Student: What is that tyrosine in a helix of the target, a few places along from a methionine and just before an aspartate and a phenylalanine?

Tutor: It is a landmark on our target, DNA-directed RNA polymerase subunit F from a Candidatus Lokiarchaeota archaeon. Every structure and outcome here is computed rather than measured.

Student: These are the sequences, then.

Target: MISFHKKIIDEEILTLAEVKKILDKRSDGDPEELSYLQKMTYNYVNDFSKLSLEDTLKFRDELMSEFDIPIEIATQMVNFRDLPEVIQELDIFFKKTSVRLSKEQKEKLLEVILKYKEKMEDFE

Starting minibinder: GDDDDDEKKLQNLFWRLAALLDSDDDERRLPFAPIFRIRIYEDEDDDDGNPKVALSLYDFDGELAAEFYLDDGDDDLIDDVLSFIRSR

Predicted structure:
């Protein structure tokens, strides 16, 4: 529950790669600097962030610019560990949203997804 | 419940979220990963008066599931986070 005495100045949605970078910086030089919850989050994002920060941001930018996908949905898509490999699975992302893609747009979307899945497989 | 019980509840929440994201059952996989937001805020109860940074985790229904603070008076961290966010 947010305290009555806290005033939010700014907020931004983050990809897992961005969370990883923040926690990498926070823990620099002393892993015991992270609280227990921060450590659990760090372990989660290390396990699930499978692209470089640069590629993660490019992937999200392509989703948003090519298909007019809102940032919240695009961020969730790039955070998704087991991305679709077939066109029939794409509707999972848009089921409860206002996003509607033609068949041709879904084919192009799948091409973008498969491009970044290939980069995920090469990521070490 | 003591502190150990609270920690177990938070650990279970994160394991449940990780399991949900890694589900092999496509019909049960939610299309949405949890949403992380970074927040910059003022805490009027803090004598320092400096802006604070929190990381918030939202579940698939859009409800706040966890929030933790990254600040402990480290101005360099706060500046680095702000610079990082603004460089996007």
């Amino acid at each position: 529950m947010i305290s009555f005495h806290k005033k939010i100045i700014d907020e931004e949605i983050l990809t897992l790669a961005e969370v990883k970078k923040i926690l990498d910086k926070r823990s620099d030089g002393d892993p015991e600097e992270l609280s227990y919850l921060q450590k659990m989050t760090y372990n989660y994002v290390n396990d699930f962030s499978k692209l470089s920060l640069e590629d993660t941001l490019k992937f999200r930018d392509e989703l948003m610019s090519e298909f007019d996908i809102p940032i919240e949905i695009a961020t969730q898509m790039v955070n998704f560990r087991d991305l679709p490999e077939v066109i029939q699975e794409l509707d999972i992302f848009f089921k409860k949203t206002s996003v509607r893609l033609s068949k041709e747009q879904k084919e192009k979307l799948l091409e973008v997804i498969l491009k970044y899945k290939e980069k995920m497989e090469d990521f070490e | 419940g003591d502190d150990d019980d609270d920690e177990k509840k938070l650990q279970n929440l994160f394991w449940r979220l990780a399991a949900l994201l890694d589900s092999d059952d496509d019909e049960r996989r939610l299309p949405f990963a949890p949403i992380f937001r970074i927040r910059i805020y003022e805490d009027e109860d803090d004598d320092d008066g400096n802006p604070k940074v929190a990381l918030s985790l939202y579940d698939f229904d859009g409800e706040l599931a966890a929030e933790f603070y990254l600040d402990d008076g480290d101005d360099d961290l706060i500046d680095d986070v702000l610079s990082f966010i603004r460089s996007r």

What does the first step, R37S with F68N in the binder's strands, do?

Tutor: It is predicted to be neutral. Neither version has a reliable placement on the target, so the start remains the incumbent, our best design so far.

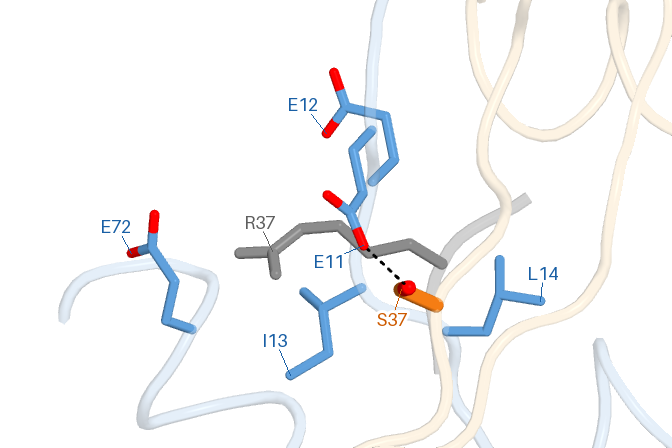
R37S near target E11, E12 and I13, with the old side chain gray, the new one orange and target residues blue. Each close-up shows one of several predicted models, with close polar atoms joined by dashes; the description keeps to bonds found in a majority of the models.

Student: What about D22A and L70I, both in loops?

Tutor: Predicted binding is unchanged. Removing a charge and reshaping a hydrophobic side chain leave the pose unresolved.

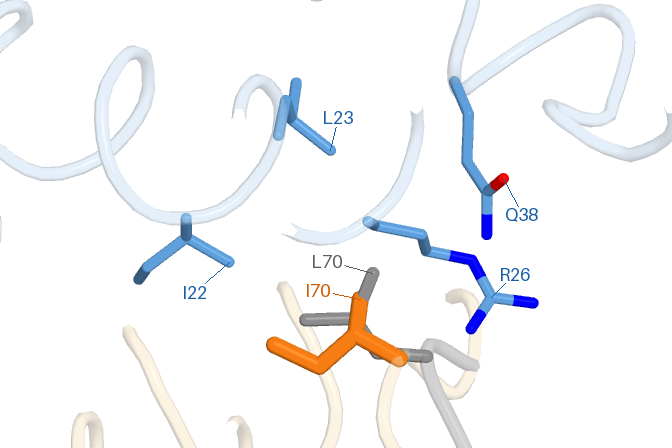
L70I with target I22, L23, R26 and Q38.

Student: And P31Y, in the second helix, with L70T?

Tutor: The pair ranks about the same, still with no dependable contacts to interpret.

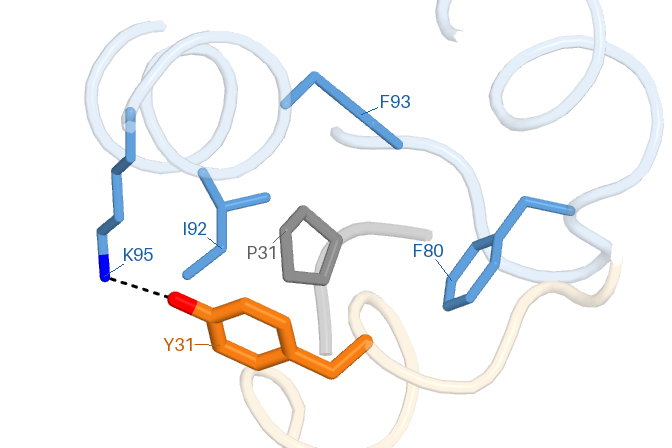
P31Y with target F80, I92 and F93.

Student: F14Y and D80A, in the first and third helices?

Tutor: The prediction is neutral. Adding a hydroxyl and dropping a carboxylate do not settle the binder.

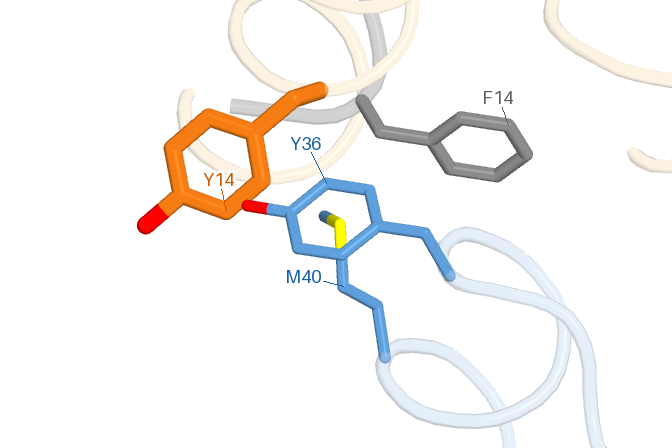
F14Y near target Y36 and M40, with the old binder laid onto the new pose.

Student: F68W with L77M?

Tutor: These leave predicted binding unchanged. Both positions stay hydrophobic, and the placement stays uncertain.

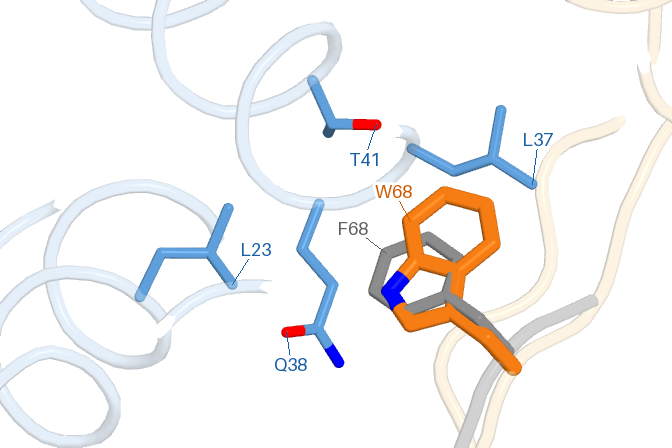
F68W with target L23, L37, Q38 and T41.

Student: I38K, Y69W and L77P?

Tutor: They rank level with the start. Without a trustworthy pose, though, a tie cannot show that a helix proline or a new charge is harmless.

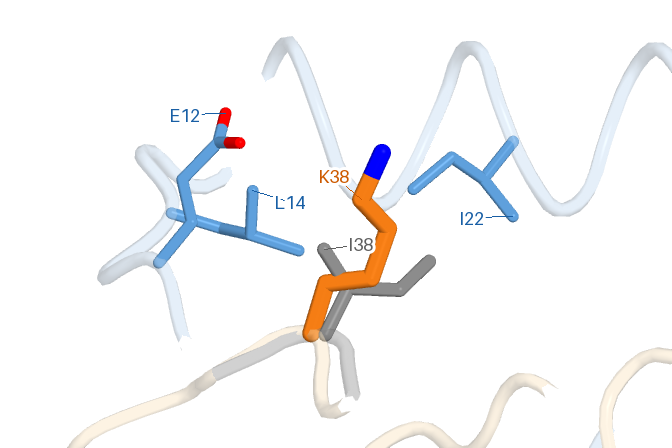
I38K with target E12, L14 and I22.

Student: I38V, A66V and L77Q?

Tutor: This step is predicted to be beneficial and gives a new incumbent, now with a defined pose. Binder V38, in the first strand, makes a backbone hydrogen bond with target E12 and rests against E12 and L14. Binder Q77 hydrogen-bonds to target R26, while binder V66 only grazes target L37. Valine suits strand pairing and glutamine offers a polar partner, but the credit cannot be divided.

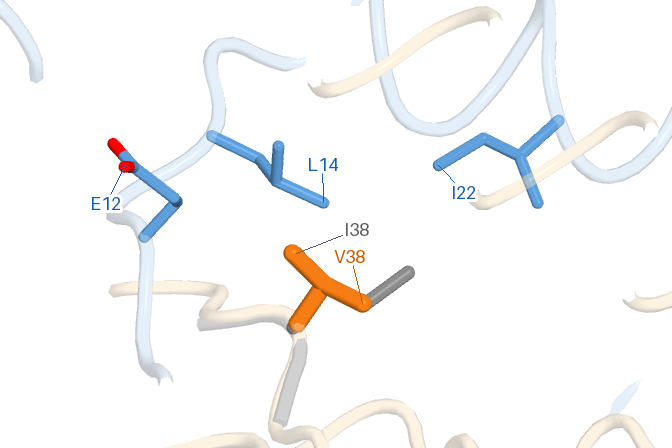
I38V with target E12, L14 and I22.

Student: F32W, R37K and F84W?

Tutor: Predicted binding is unchanged, so the incumbent stays. Binder K37 keeps the arginine's salt bridge to target E11, suggesting either positive charge serves. The tryptophans add no partners: binder position 32 loses target Q76, and position 84 loses target L53 while keeping E18, K21 and I22.

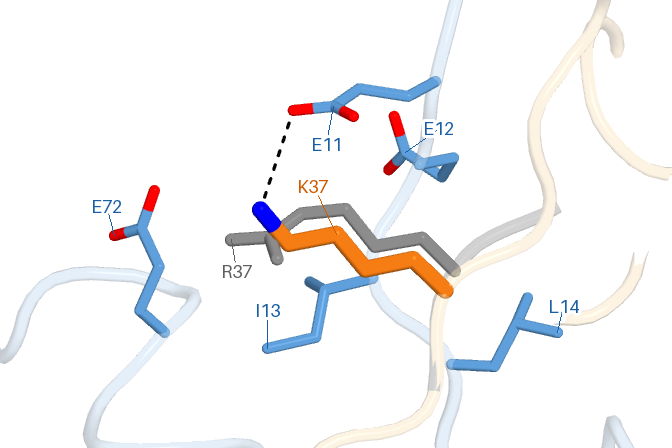
R37K with target E11, E12 and I13.

Student: Q11I with L70E?

Tutor: That ranks worse and is dropped, and the pose becomes unreliable. Binder Q11 lies against target M40 in the incumbent, while binder L70 touches target I22 and bonds through its backbone to target R26. A carboxylate beside hydrophobic I22 may be costly, but Q11I could also be responsible.

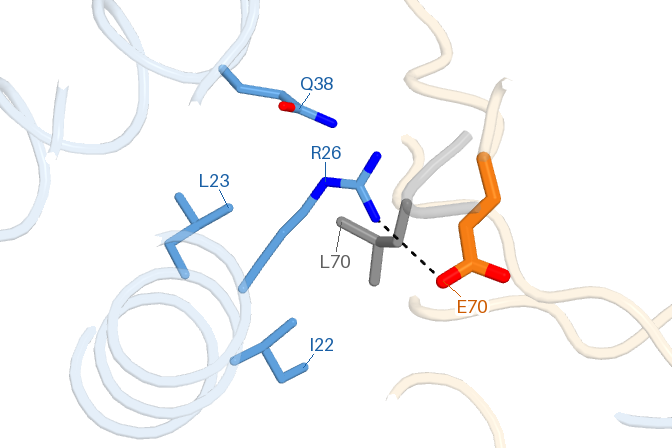
L70E with target I22, L23, R26 and Q38.

Student: Y41W and L55F, in the first two strands?

Tutor: They are predicted to be deleterious and are not kept. The incumbent sets binder Y41 against target K6 and I8, and binder L55 against target V19. With the larger rings no clear pose survives, perhaps because one or both crowd the interface.

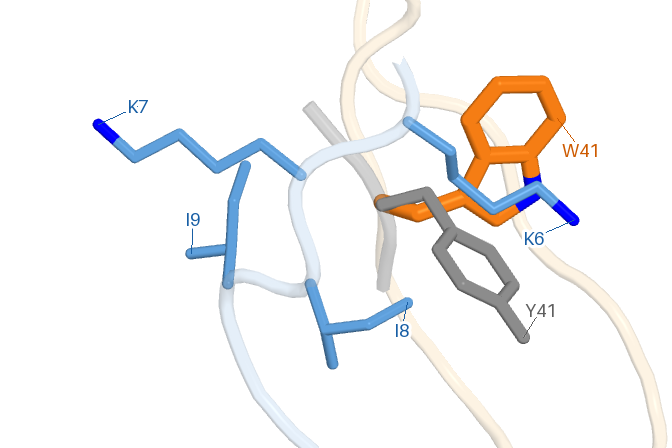
Y41W with target K6, K7, I8 and I9.

Student: A18R with A33Q?

Tutor: Predicted binding is improved, and both carry forward. In the first helix, binder A18 has no lasting partner, whereas R18 reaches target F48 and forms a salt bridge with D47. In a loop, binder Q33 trades the alanine's backbone hydrogen bond to target Q76 for packing against Q76 and F80. Longer reach plausibly helps, although binder R29 loses its bonds to target D82 and E89.

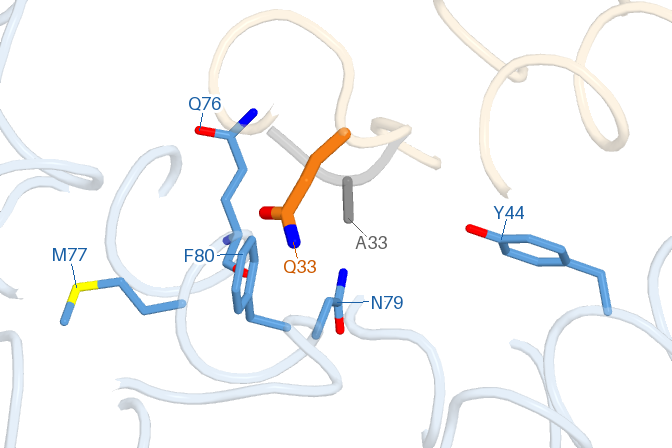
A33Q with target Q76, N79 and F80.

Student: I35R and E44L?

Tutor: The pair ranks better and becomes the incumbent. Binder E44 only brushes target H5 and K7, but L44 lies against H5 and K6 and pairs its backbone with H5, apparently extending the strand pairing. Binder R35 gives up the isoleucine's contact with target I13 and scarcely reaches Q76, so its contacts explain little.

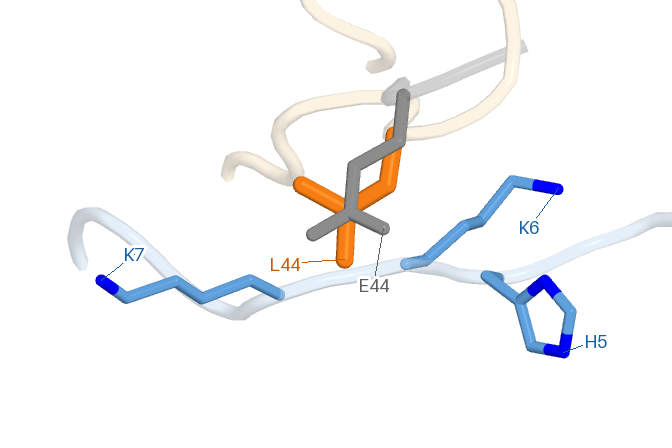
E44L with target H5, K6 and K7.

Student: P31E, L70V and D75P?

Tutor: Together they are predicted to be beneficial, and all are kept. Binder V70 retains the backbone hydrogen bond to target R26, adds one to Q38 and nestles against I22, which may favor a compact hydrophobic residue. Binder E31 loses the proline's contacts with target I92 and F93, and position 75 has no regular partner either way. Any of the substitutions could still contribute.

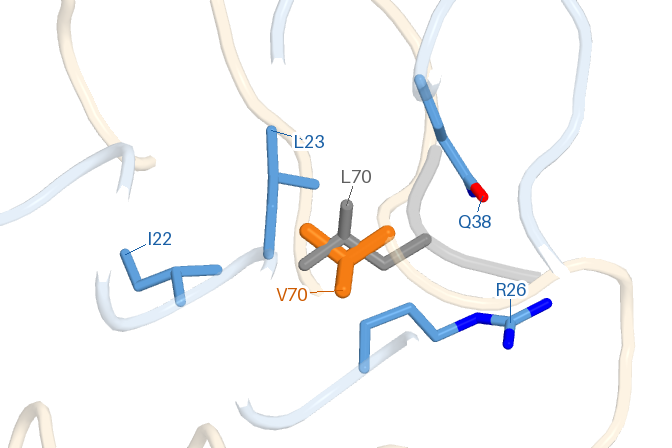
L70V with target I22, L23, R26 and Q38.

Student: L10V with L44H?

Tutor: Predicted binding is reduced, so the incumbent stands. Binder V10 still meets target L37 and M40, as leucine does. Binder H44, however, loses the packing against target H5 and K6 and the backbone bond to H5. That loosened strand end is the likelier cause, though the shorter valine may matter too.

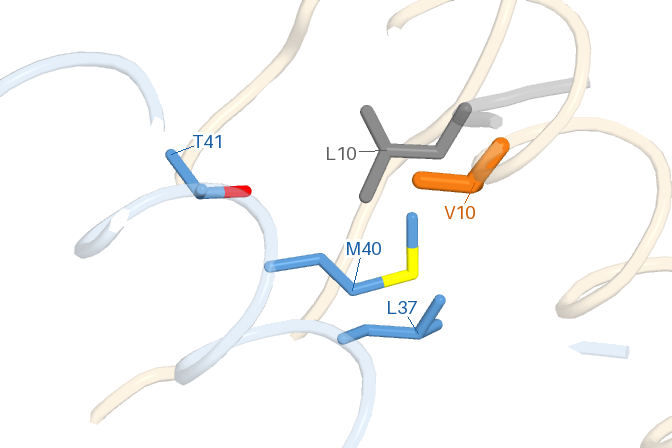
L10V with target L37, M40 and T41.

Student: Q11R and D26R?

Tutor: These rank better and join the incumbent. Binder D26, in the second helix, sits near target E89, where like charges should repel. Arginine there forms salt bridges with target D82 and E89, bonds to the D82 backbone and spreads across F80, P84 and I92. Binder R11 keeps the glutamine's contacts with target Y36 and M40, so the charge reversal is the probable explanation.

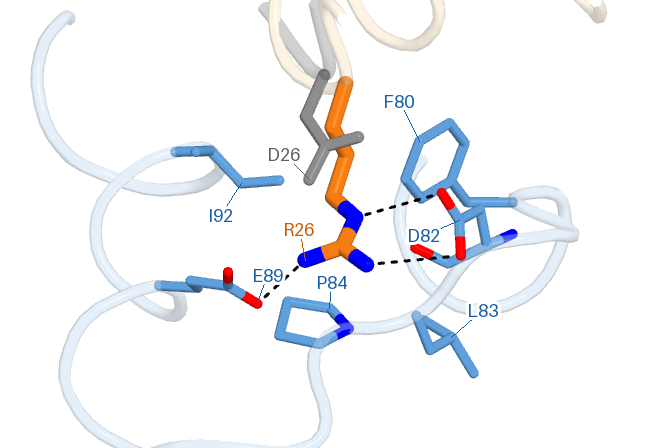
D26R with target F80, D82, P84, E89 and I92.

Student: L17A and L21A, in the first helix?

Tutor: Predicted binding is improved, and both stay. Binder A17 still touches target Y44, our landmark tyrosine, and binder A21 still touches target F48. Small side chains may let the helix sit more comfortably against those rings, but the mixed gains and losses elsewhere give no clear reason.

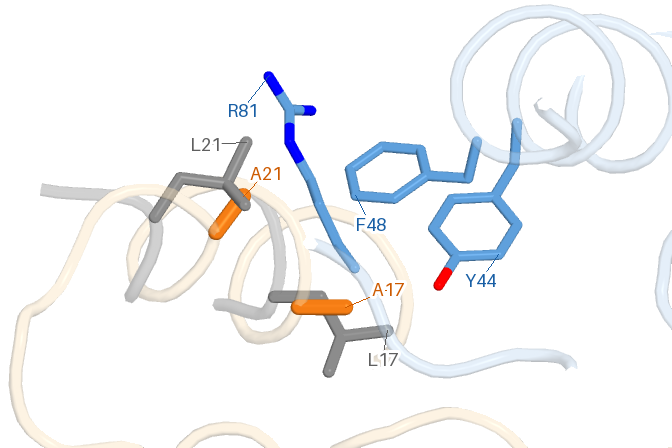
L17A and L21A with target Y44, F48 and R81.

Student: Which design is best overall?

Tutor: That last incumbent, which ranks far better than the start and has a confidently predicted interface. It carries Q11R, L17A, A18R, L21A, D26R, P31E, A33Q, I35R, I38V, E44L, A66V, L70V, D75P and L77Q.

Final minibinder: GDDDDDEKKLRNLFWRARALADSDDRERRLEFQPRFRVRIYEDLDDDDGNPKVALSLYDFDGELAVEFYVDDGDPDQIDDVLSFIRSR

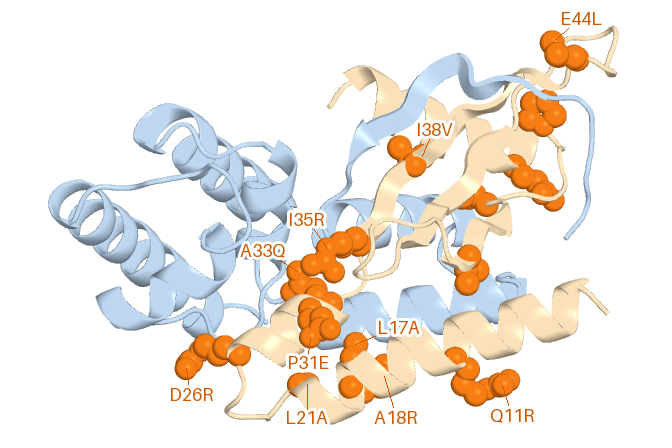
The whole final complex, target pale blue and binder pale orange, with side chains that differ from the start as orange spheres.

Student: So what does this target want from a binder?

Tutor: The predictions favor backbone pairing along the target's H5 to L14 stretch, carried by binder F36, V38, I40, E42 and L44, with positive side chains at 37 and 39 facing target E11. Against target L37, M40, Y44 and F48, they favor hydrophobic binder L10 and F14, with alanines at 17 and 21. Binder arginines at 18 and 26 suit target D47 and the D82 and E89 pair, respectively. Binder Q33 covers target F80, and binder V70 and F84 cover target I22.

They argue against a binder acid facing target E89, and against the pairs Q11I with L70E, Y41W with L55F, and L10V with L44H. Since the substitutions come in groups, each single-position preference remains an inference.